# A minibinder on the strands of an ASCH domain-containing protein

The surface this binder covers on its target, an ASCH domain-containing protein, is built mainly from beta strands and a loop rich in charged residues. The strands offer backbone groups for hydrogen bonding, flanked by a mixture of hydrophobic and acidic side chains. The 82-residue minibinder pairs strands of its own with them.

Target sequence: MKFTAMKILTLIIKQKWFDAILSGEKTVETREVRPTNTKYISYRDNNTGKVYKKDSDVPESAWDSEKGVDTVINHYDAIQFWVGYEKNRPGALVEVKGVELVDVCDEETKEPIVYEHNGNEYTMTEIDYHLGKVIEKMNC

Starting binder sequence: RYVREGFFFPAGSEASFGSVRFPDPDRPNPWISYYVVGDRVYVLAVAGDELYRFEAPAADFRPPADAAELDALLAEHDRRRR

Every structure and binding effect described here is computed, and none is measured. Each mutant carries one or more swaps in the binder and is compared with the running best from which it is made.

## 1. Asp49 to Arg

Asp49, in a binder loop, has no steady contact with the target. With Arg there, the mutant ranks better and becomes the running best. Arg49 packs on the target's Thr109, although binder Trp31 loses its packing on Lys110. A positive charge probably suits this glutamate-rich target loop better than a negative one.

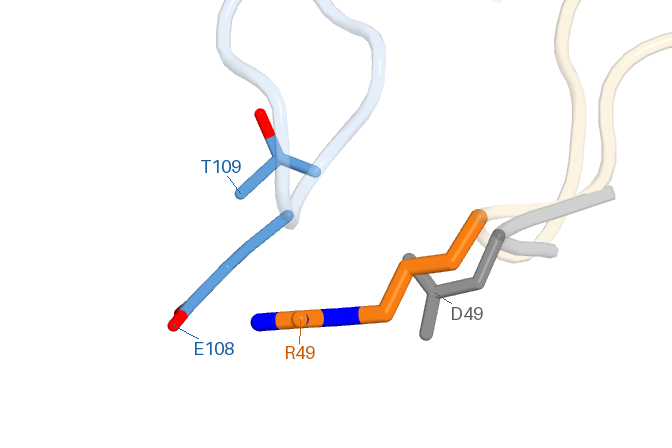
Asp49 to Arg near Glu108 and Thr109, with the old side chain gray, the new one orange and target residues blue. Throughout, dashed lines are the polar contacts of just the one model drawn; some don't hold up in repeat predictions, and the text doesn't count them.

## 2. Phe8 to Arg

Phe8, on the binder's second strand, rests against the target's Gly98 and His130. The swap leaves predicted affinity about level and is not kept. Arg8 lies against His130 and Glu100, and new contacts appear elsewhere, including a hydrogen bond from the binder's Gly12 backbone to the target's His75. Arginine's long side chain can apparently stand in for the ring.

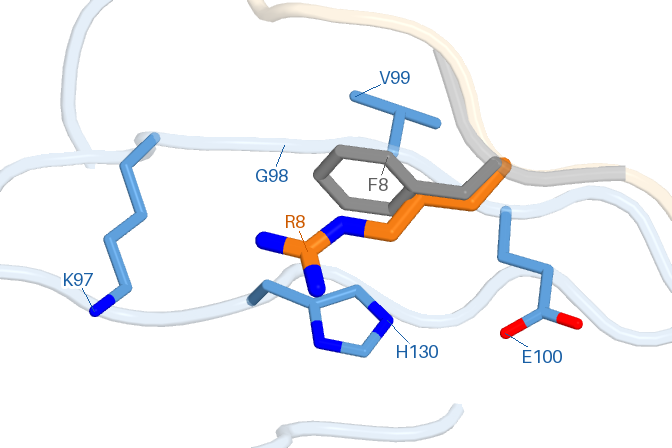
Phe8 to Arg, with target residues Gly98, Glu100 and His130.

## 3. Gly18 to Gln

Gly18, in the binder's third strand, makes no lasting target contact. The Gln mutant comes out ahead in the prediction and is carried forward. Its amide hydrogen-bonds to the target's Asp70 and to the backbone of Val69, so the gain plausibly comes from reaching polar groups that glycine leaves unused.

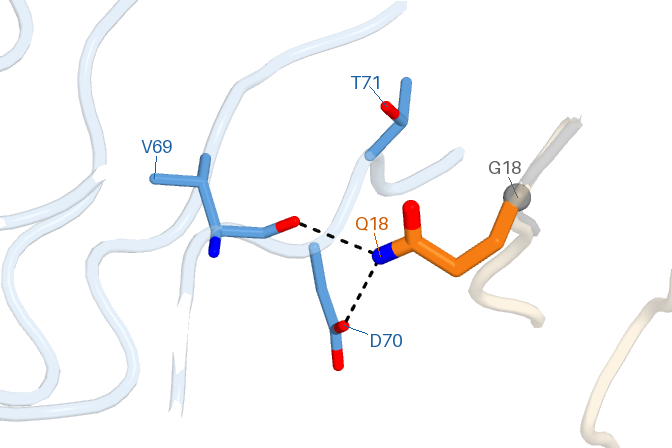
Gly18 to Gln, with target residues Val69, Asp70 and Thr71.

## 4. Tyr35 to His

Tyr35 extends from the binder's fourth strand onto the target's Leu101. His ranks about the same, so Tyr stays. The smaller, more polar ring has no steady target contact, while binder Ala15 gains packing on the target's Ile73 and binder Ser16 a hydrogen bond to its Arg44. These gains may offset the loss.

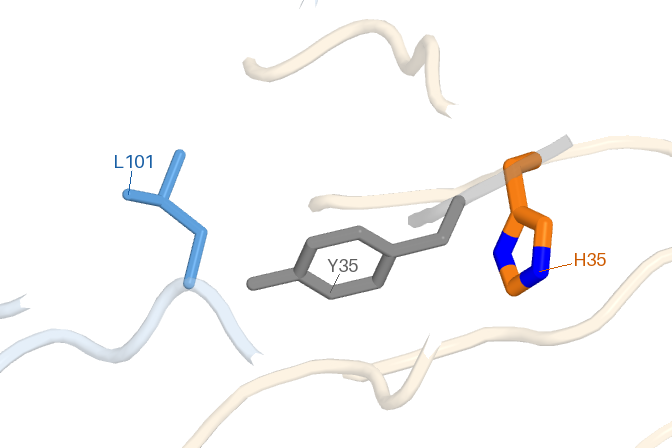
Tyr35 to His, with target residue Leu101.

## 5. Arg4 to Asn

Arg4, on the binder's first strand, packs on the target's Val102 and forms salt bridges with Glu126 and Asp128. Predicted affinity is far lower with Asn, and the swap is dropped. Asn4 still touches Val102 but is short and neutral. The vanished salt bridges are the likely cost.

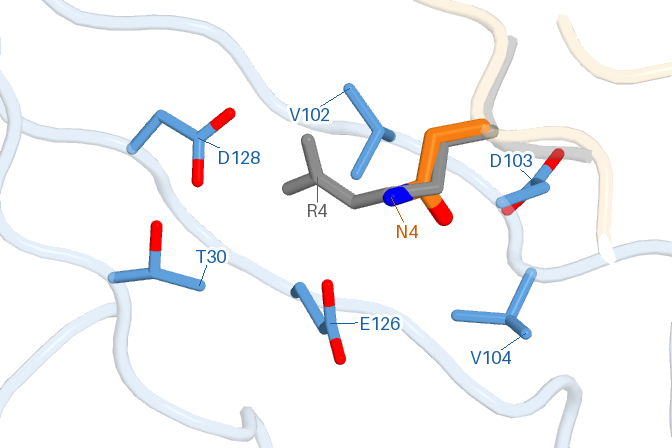
Arg4 to Asn, with target residues Val102, Glu126 and Asp128.

## 6. Glu5 to Arg

Glu5, next along that strand, makes a backbone hydrogen bond with the target's Asp103. Reversing its charge barely changes the ranking, and the running best stands. Arg5 keeps the same bond and adds no salt bridge, which suggests that this position works mainly through its main chain.

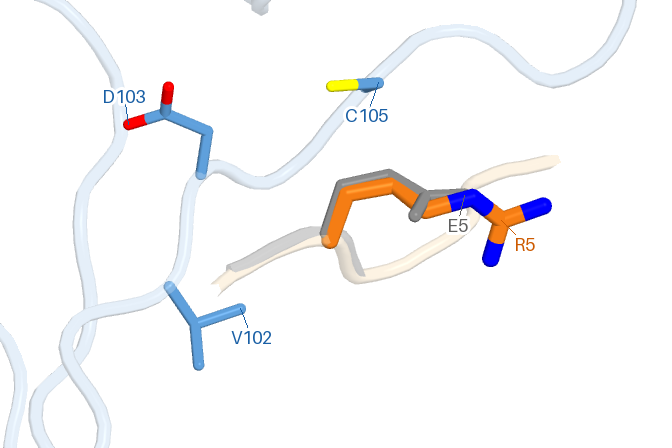
Glu5 to Arg, with target residues Val102, Asp103 and Cys105.

## 7. Phe8 to Asn

The binder's Phe8, lying on the target's Gly98 and His130, now becomes Asn. This mutant falls far behind in the prediction and is discarded. Asn8 touches Glu100 and His130, just as Arg did, so these contacts do not explain the gap. Asparagine's shortness and weak preference for strands may matter, and binder Phe17 also loses its packing on the target's Ile73.

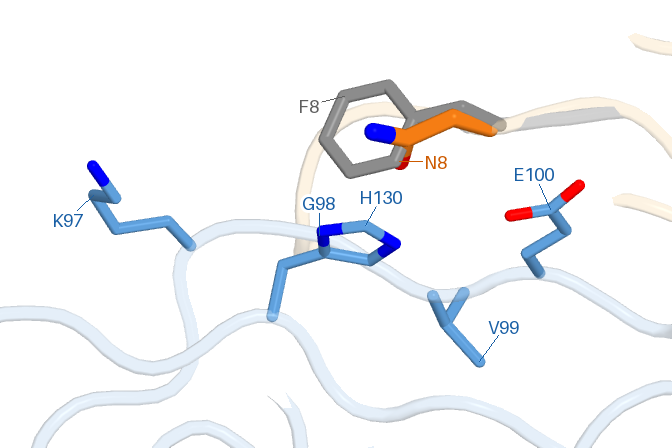
Phe8 to Asn, with target residues Gly98, Glu100 and His130.

## 8. Gly6 to Pro

Gly6 links the binder's first two strands and only grazes the target's Glu100, Leu101 and Val102. With Pro, the design ranks far worse, and Gly is retained. The prediction finds no reliable placement for this mutant. Proline restricts the backbone and lacks an amide hydrogen, so it may disrupt the strand pairing on either side.

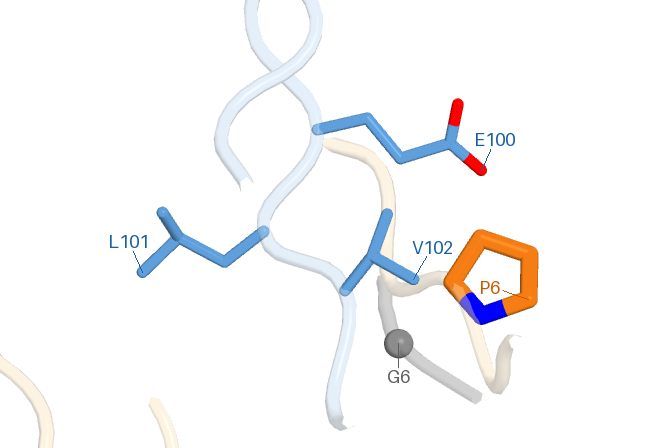
Gly6 to Pro, with target residues Glu100, Leu101 and Val102.

## 9. Val3 to Leu

Val3, in the binder's first strand, pairs its backbone with the target's Cys105 and packs on Cys105 and Glu107. Leu gives higher predicted affinity and joins the running best. It keeps the Cys105 contacts and leans on Lys110 in place of Glu107. Its extra length probably helps it reach the hydrocarbon part of that lysine.

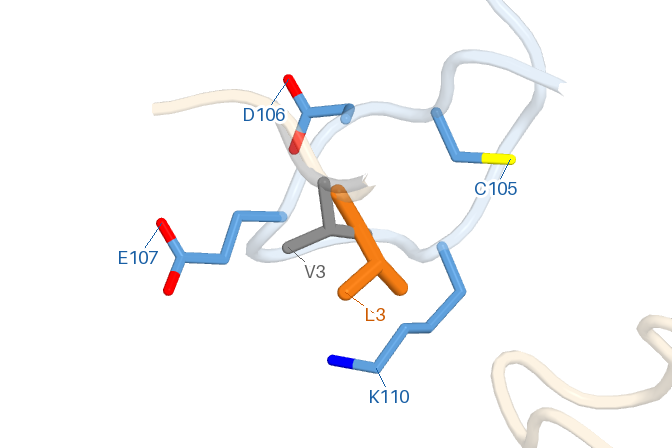
Val3 to Leu, with target residues Cys105, Glu107 and Lys110.

## 10. Leu44 to Arg

Leu44, on the binder's fifth strand, packs against the target's Asp103. The Arg mutant ranks worse and is set aside. Arg44 does form a salt bridge with Asp103, and the binder's first two strands gain contacts. However, binder Ser33 loses its hydrogen bond to Asp103, and binder Trp31 its packing on the target's Cys105. The arginine may displace more than it contributes.

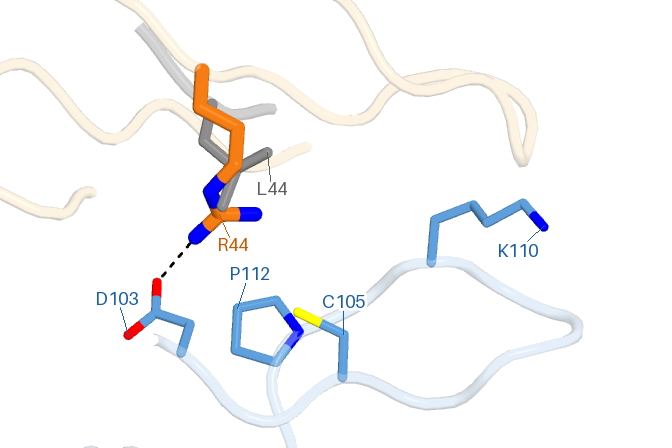
Leu44 to Arg, with target residues Asp103, Cys105, Lys110 and Pro112.

## 11. Ala15 to Val

Ala15, on the binder's third strand, makes a backbone hydrogen bond with the target's Ile73. Val comes out ahead in the prediction and is adopted. The bond persists, the larger side chain packs on Ile73, and binder Phe17 gains contact with the target's Val72. Added hydrophobic contact and valine's preference for strands may both help.

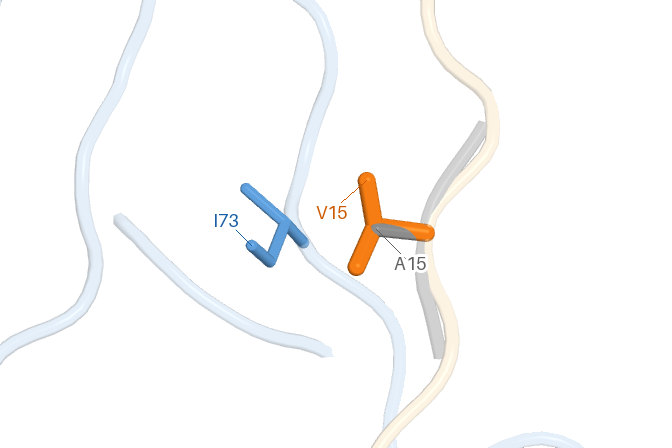
Ala15 to Val, with target residue Ile73.

## 12. Arg1 to Ile, Leu3 to Phe and Phe9 to Asn

The binder's Arg1, Leu3 and Phe9 make backbone hydrogen bonds with the target's Glu107, Cys105 and Val99, respectively, and Leu3 also packs on Cys105 and Lys110. Swapped together, they give far lower predicted affinity, and none is kept. The mutant has no dependable bound pose. The strand pairing may be disturbed, but no single swap can be blamed.

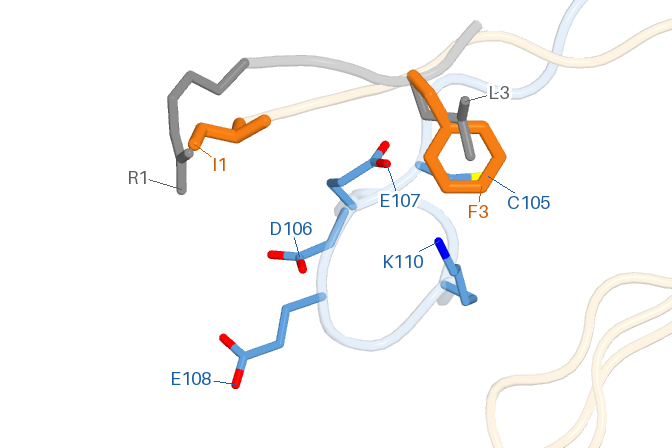
Leu3 to Phe and Arg1 to Ile, with target residues Cys105, Glu107 and Lys110.

## 13. Tyr2 to Leu

Tyr2, in the binder's first strand, covers the target's Val104 and Ile113. Leu comes out roughly even in the prediction and is not taken up. It packs on the same residues, so this hydrophobic patch does not seem to require an aromatic ring.

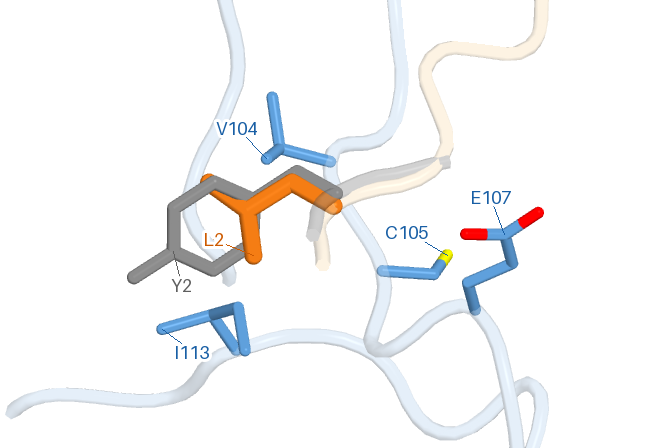
Tyr2 to Leu, with target residues Val104 and Ile113.

## 14. Tyr42 to Phe

Tyr42 sits on the binder's fifth strand without steady target contact. Removing its hydroxyl leaves the ranking much as it was, and Tyr remains. Phe42 likewise stays clear of the target, which probably explains the indifference. Binder Arg21 loses its packing on the target's Val114 at no evident cost.

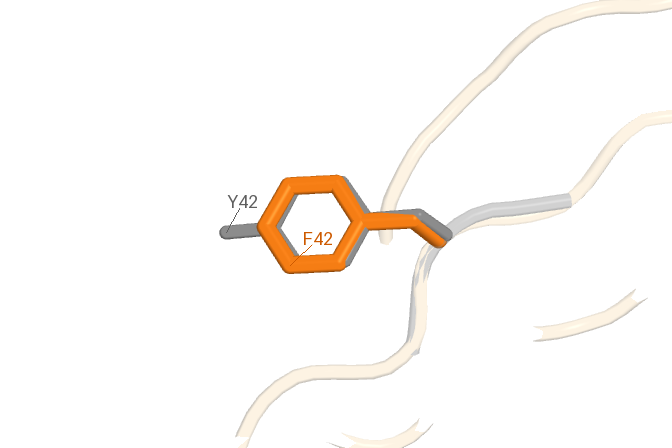
Tyr42 to Phe, with no target residue close enough to be drawn.

## 15. Tyr2 to Phe

Here the binder's Tyr2, packed on the target's Val104 and Ile113, loses only its hydroxyl. Predicted affinity is essentially unchanged, as is the running best. Phe2 preserves the packing. Taken with the Leu mutant, this suggests that hydrophobic bulk is what the position supplies.

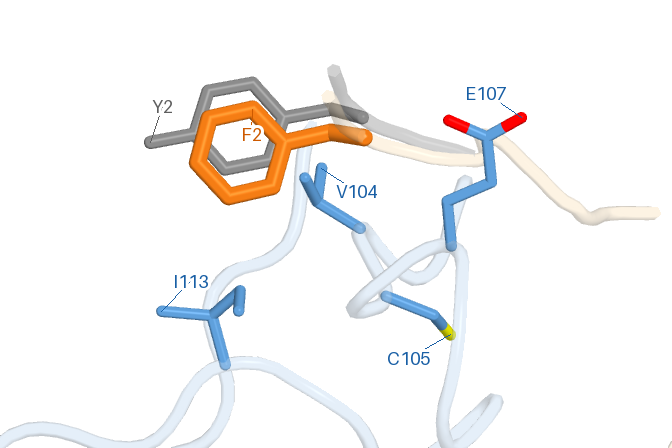
Tyr2 to Phe, with target residues Val104 and Ile113.

## 16. Arg4 to Val

The binder's Arg4, which lies on the target's Val102 and pairs with Glu126 and Asp128, is swapped for Val. The mutant ranks worse, so Arg stays. Val4 merely brushes Val102 and Asp103 and, like Asn, cannot form the salt bridges. Its penalty is smaller than that of Asn, perhaps because valine suits a strand better.

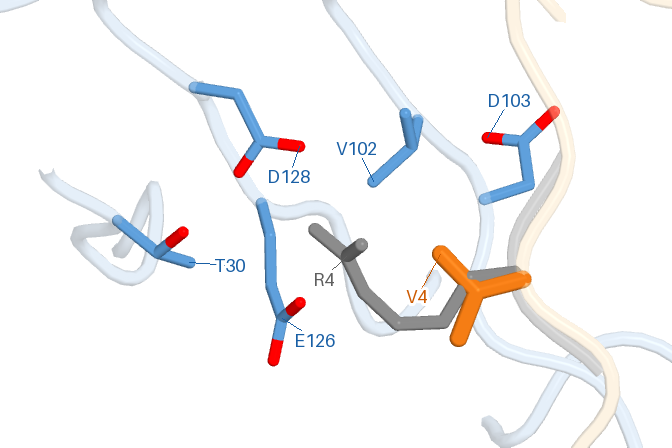
Arg4 to Val, with target residues Val102, Glu126 and Asp128.

## 17. Glu5 to Met, Phe8 to Glu and Arg21 to Ile

The binder's Glu5 pairs with the backbone of the target's Asp103, and Phe8 rests on Gly98 and His130. Arg21, on the third strand, packs on the target's Pro112 and Val114 and forms a salt bridge with Glu121. The combined mutant ranks about level and is not carried forward.

Met5 keeps the backbone bond and adds packing on Cys105, Glu8 touches Glu100 and His130, and Ile21 retains only Pro112. Binder Tyr35 also loses a hydrogen bond to the target's Leu101 backbone. Gains and losses may cancel, but they cannot be separated here.

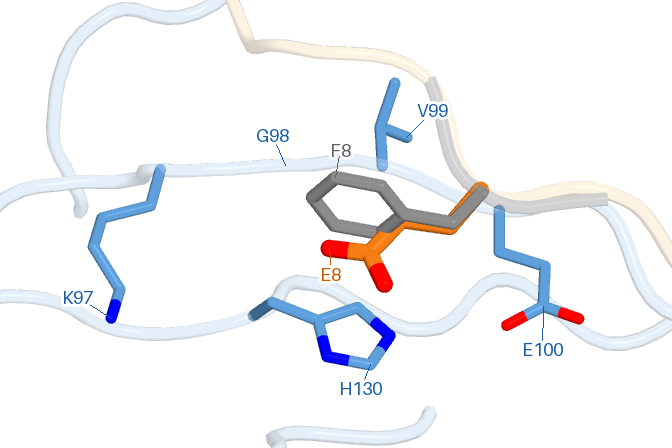
Phe8 to Glu, with target residues Gly98, Glu100 and His130.

## 18. Ser33 to Arg, Tyr35 to Phe and Val46 to Ala

On the binder's fourth strand, Ser33 hydrogen-bonds to the target's Asp103, while Tyr35 packs on Leu101 and bonds to its backbone. Val46, on the fifth strand, touches the target's Lys110. Predicted affinity is higher with these swaps together, and all enter the running best.

Arg33 packs on Leu101 and Asp103, forms a salt bridge with Asp103 and hydrogen-bonds to Thr125. Phe35 keeps only the Leu101 packing, and Ala46 hardly reaches Lys110. Binder Leu51 now packs on that lysine, and binder Arg49 gains a salt bridge with the target's Glu108, though Phe17 slips off Val72. The Arg33 contacts are a plausible contributor, but no mutant isolates them.

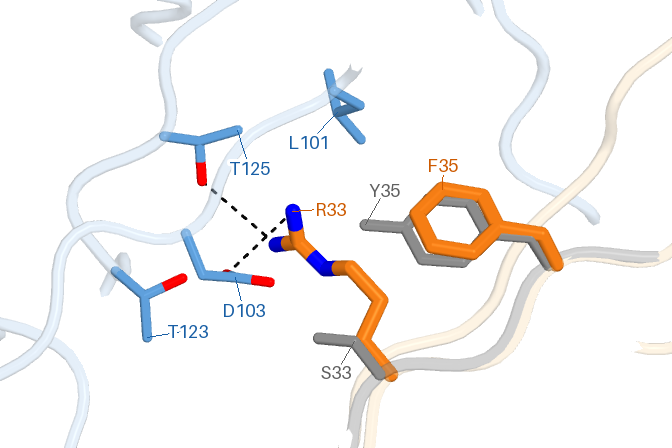
Ser33 to Arg and Tyr35 to Phe, with target residues Leu101, Asp103 and Thr125.

## 19. Tyr2 to Leu in the updated binder

The binder's Tyr2 now packs on the target's Cys105 as well as Val104 and Ile113. With Leu, the design comes out neither ahead nor behind in the prediction, and Tyr is kept. Leu2 holds Val104 and Ile113 but lets go of Cys105, a contact that seems to matter little.

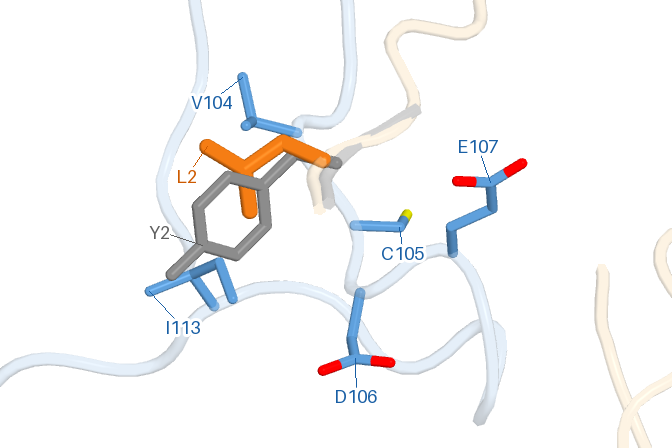
Tyr2 to Leu, with target residues Val104, Cys105 and Ile113.

## The overall best design

Mutant 18 is the overall best. It ranks far better than the starting design, and its interface is predicted with confidence. It carries Val3 to Leu, Ala15 to Val, Gly18 to Gln, Ser33 to Arg, Tyr35 to Phe, Val46 to Ala and Asp49 to Arg.

Final binder sequence: RYLREGFFFPAGSEVSFQSVRFPDPDRPNPWIRYFVVGDRVYVLAAAGRELYRFEAPAADFRPPADAAELDALLAEHDRRRR

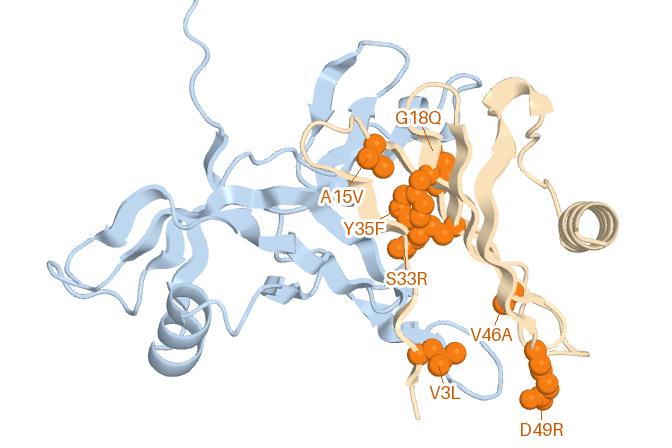
The whole final complex, with the target pale blue, the binder pale orange and side chains that differ from the start as orange spheres.

## What this target wants from a binder

The predictions favor a binder that preserves its backbone pairing: positions 1, 3, 5, 9 and 11 along the target's stretch from Lys97 to Glu107, and positions 15 and 17 along Ile73 and Thr71.

On that frame, they favor hydrophobic side chains, with Leu at binder position 3, Val at 15 and Tyr, Phe or Leu at 2. Binder Phe17 and Trp31 also pack extensively, though neither is varied. Position 8 accepts Phe or Arg, and Glu at least alongside other swaps, while position 5 tolerates either charge.

Among polar side chains, the predictions favor Arg4 facing the target's Glu126 and Asp128, Gln18 reaching Val69 and Asp70, and Arg49 beside the acidic loop. Arg33 against the target's Asp103 is favored as part of a set with binder Phe35 and Ala46.

They disfavor short, neutral residues at binder position 4, Pro at 6, Asn at 8, and the combination of Ile1, Phe3 and Asn9. They also disfavor Arg at 44, where a new salt bridge comes with the loss of neighboring contacts.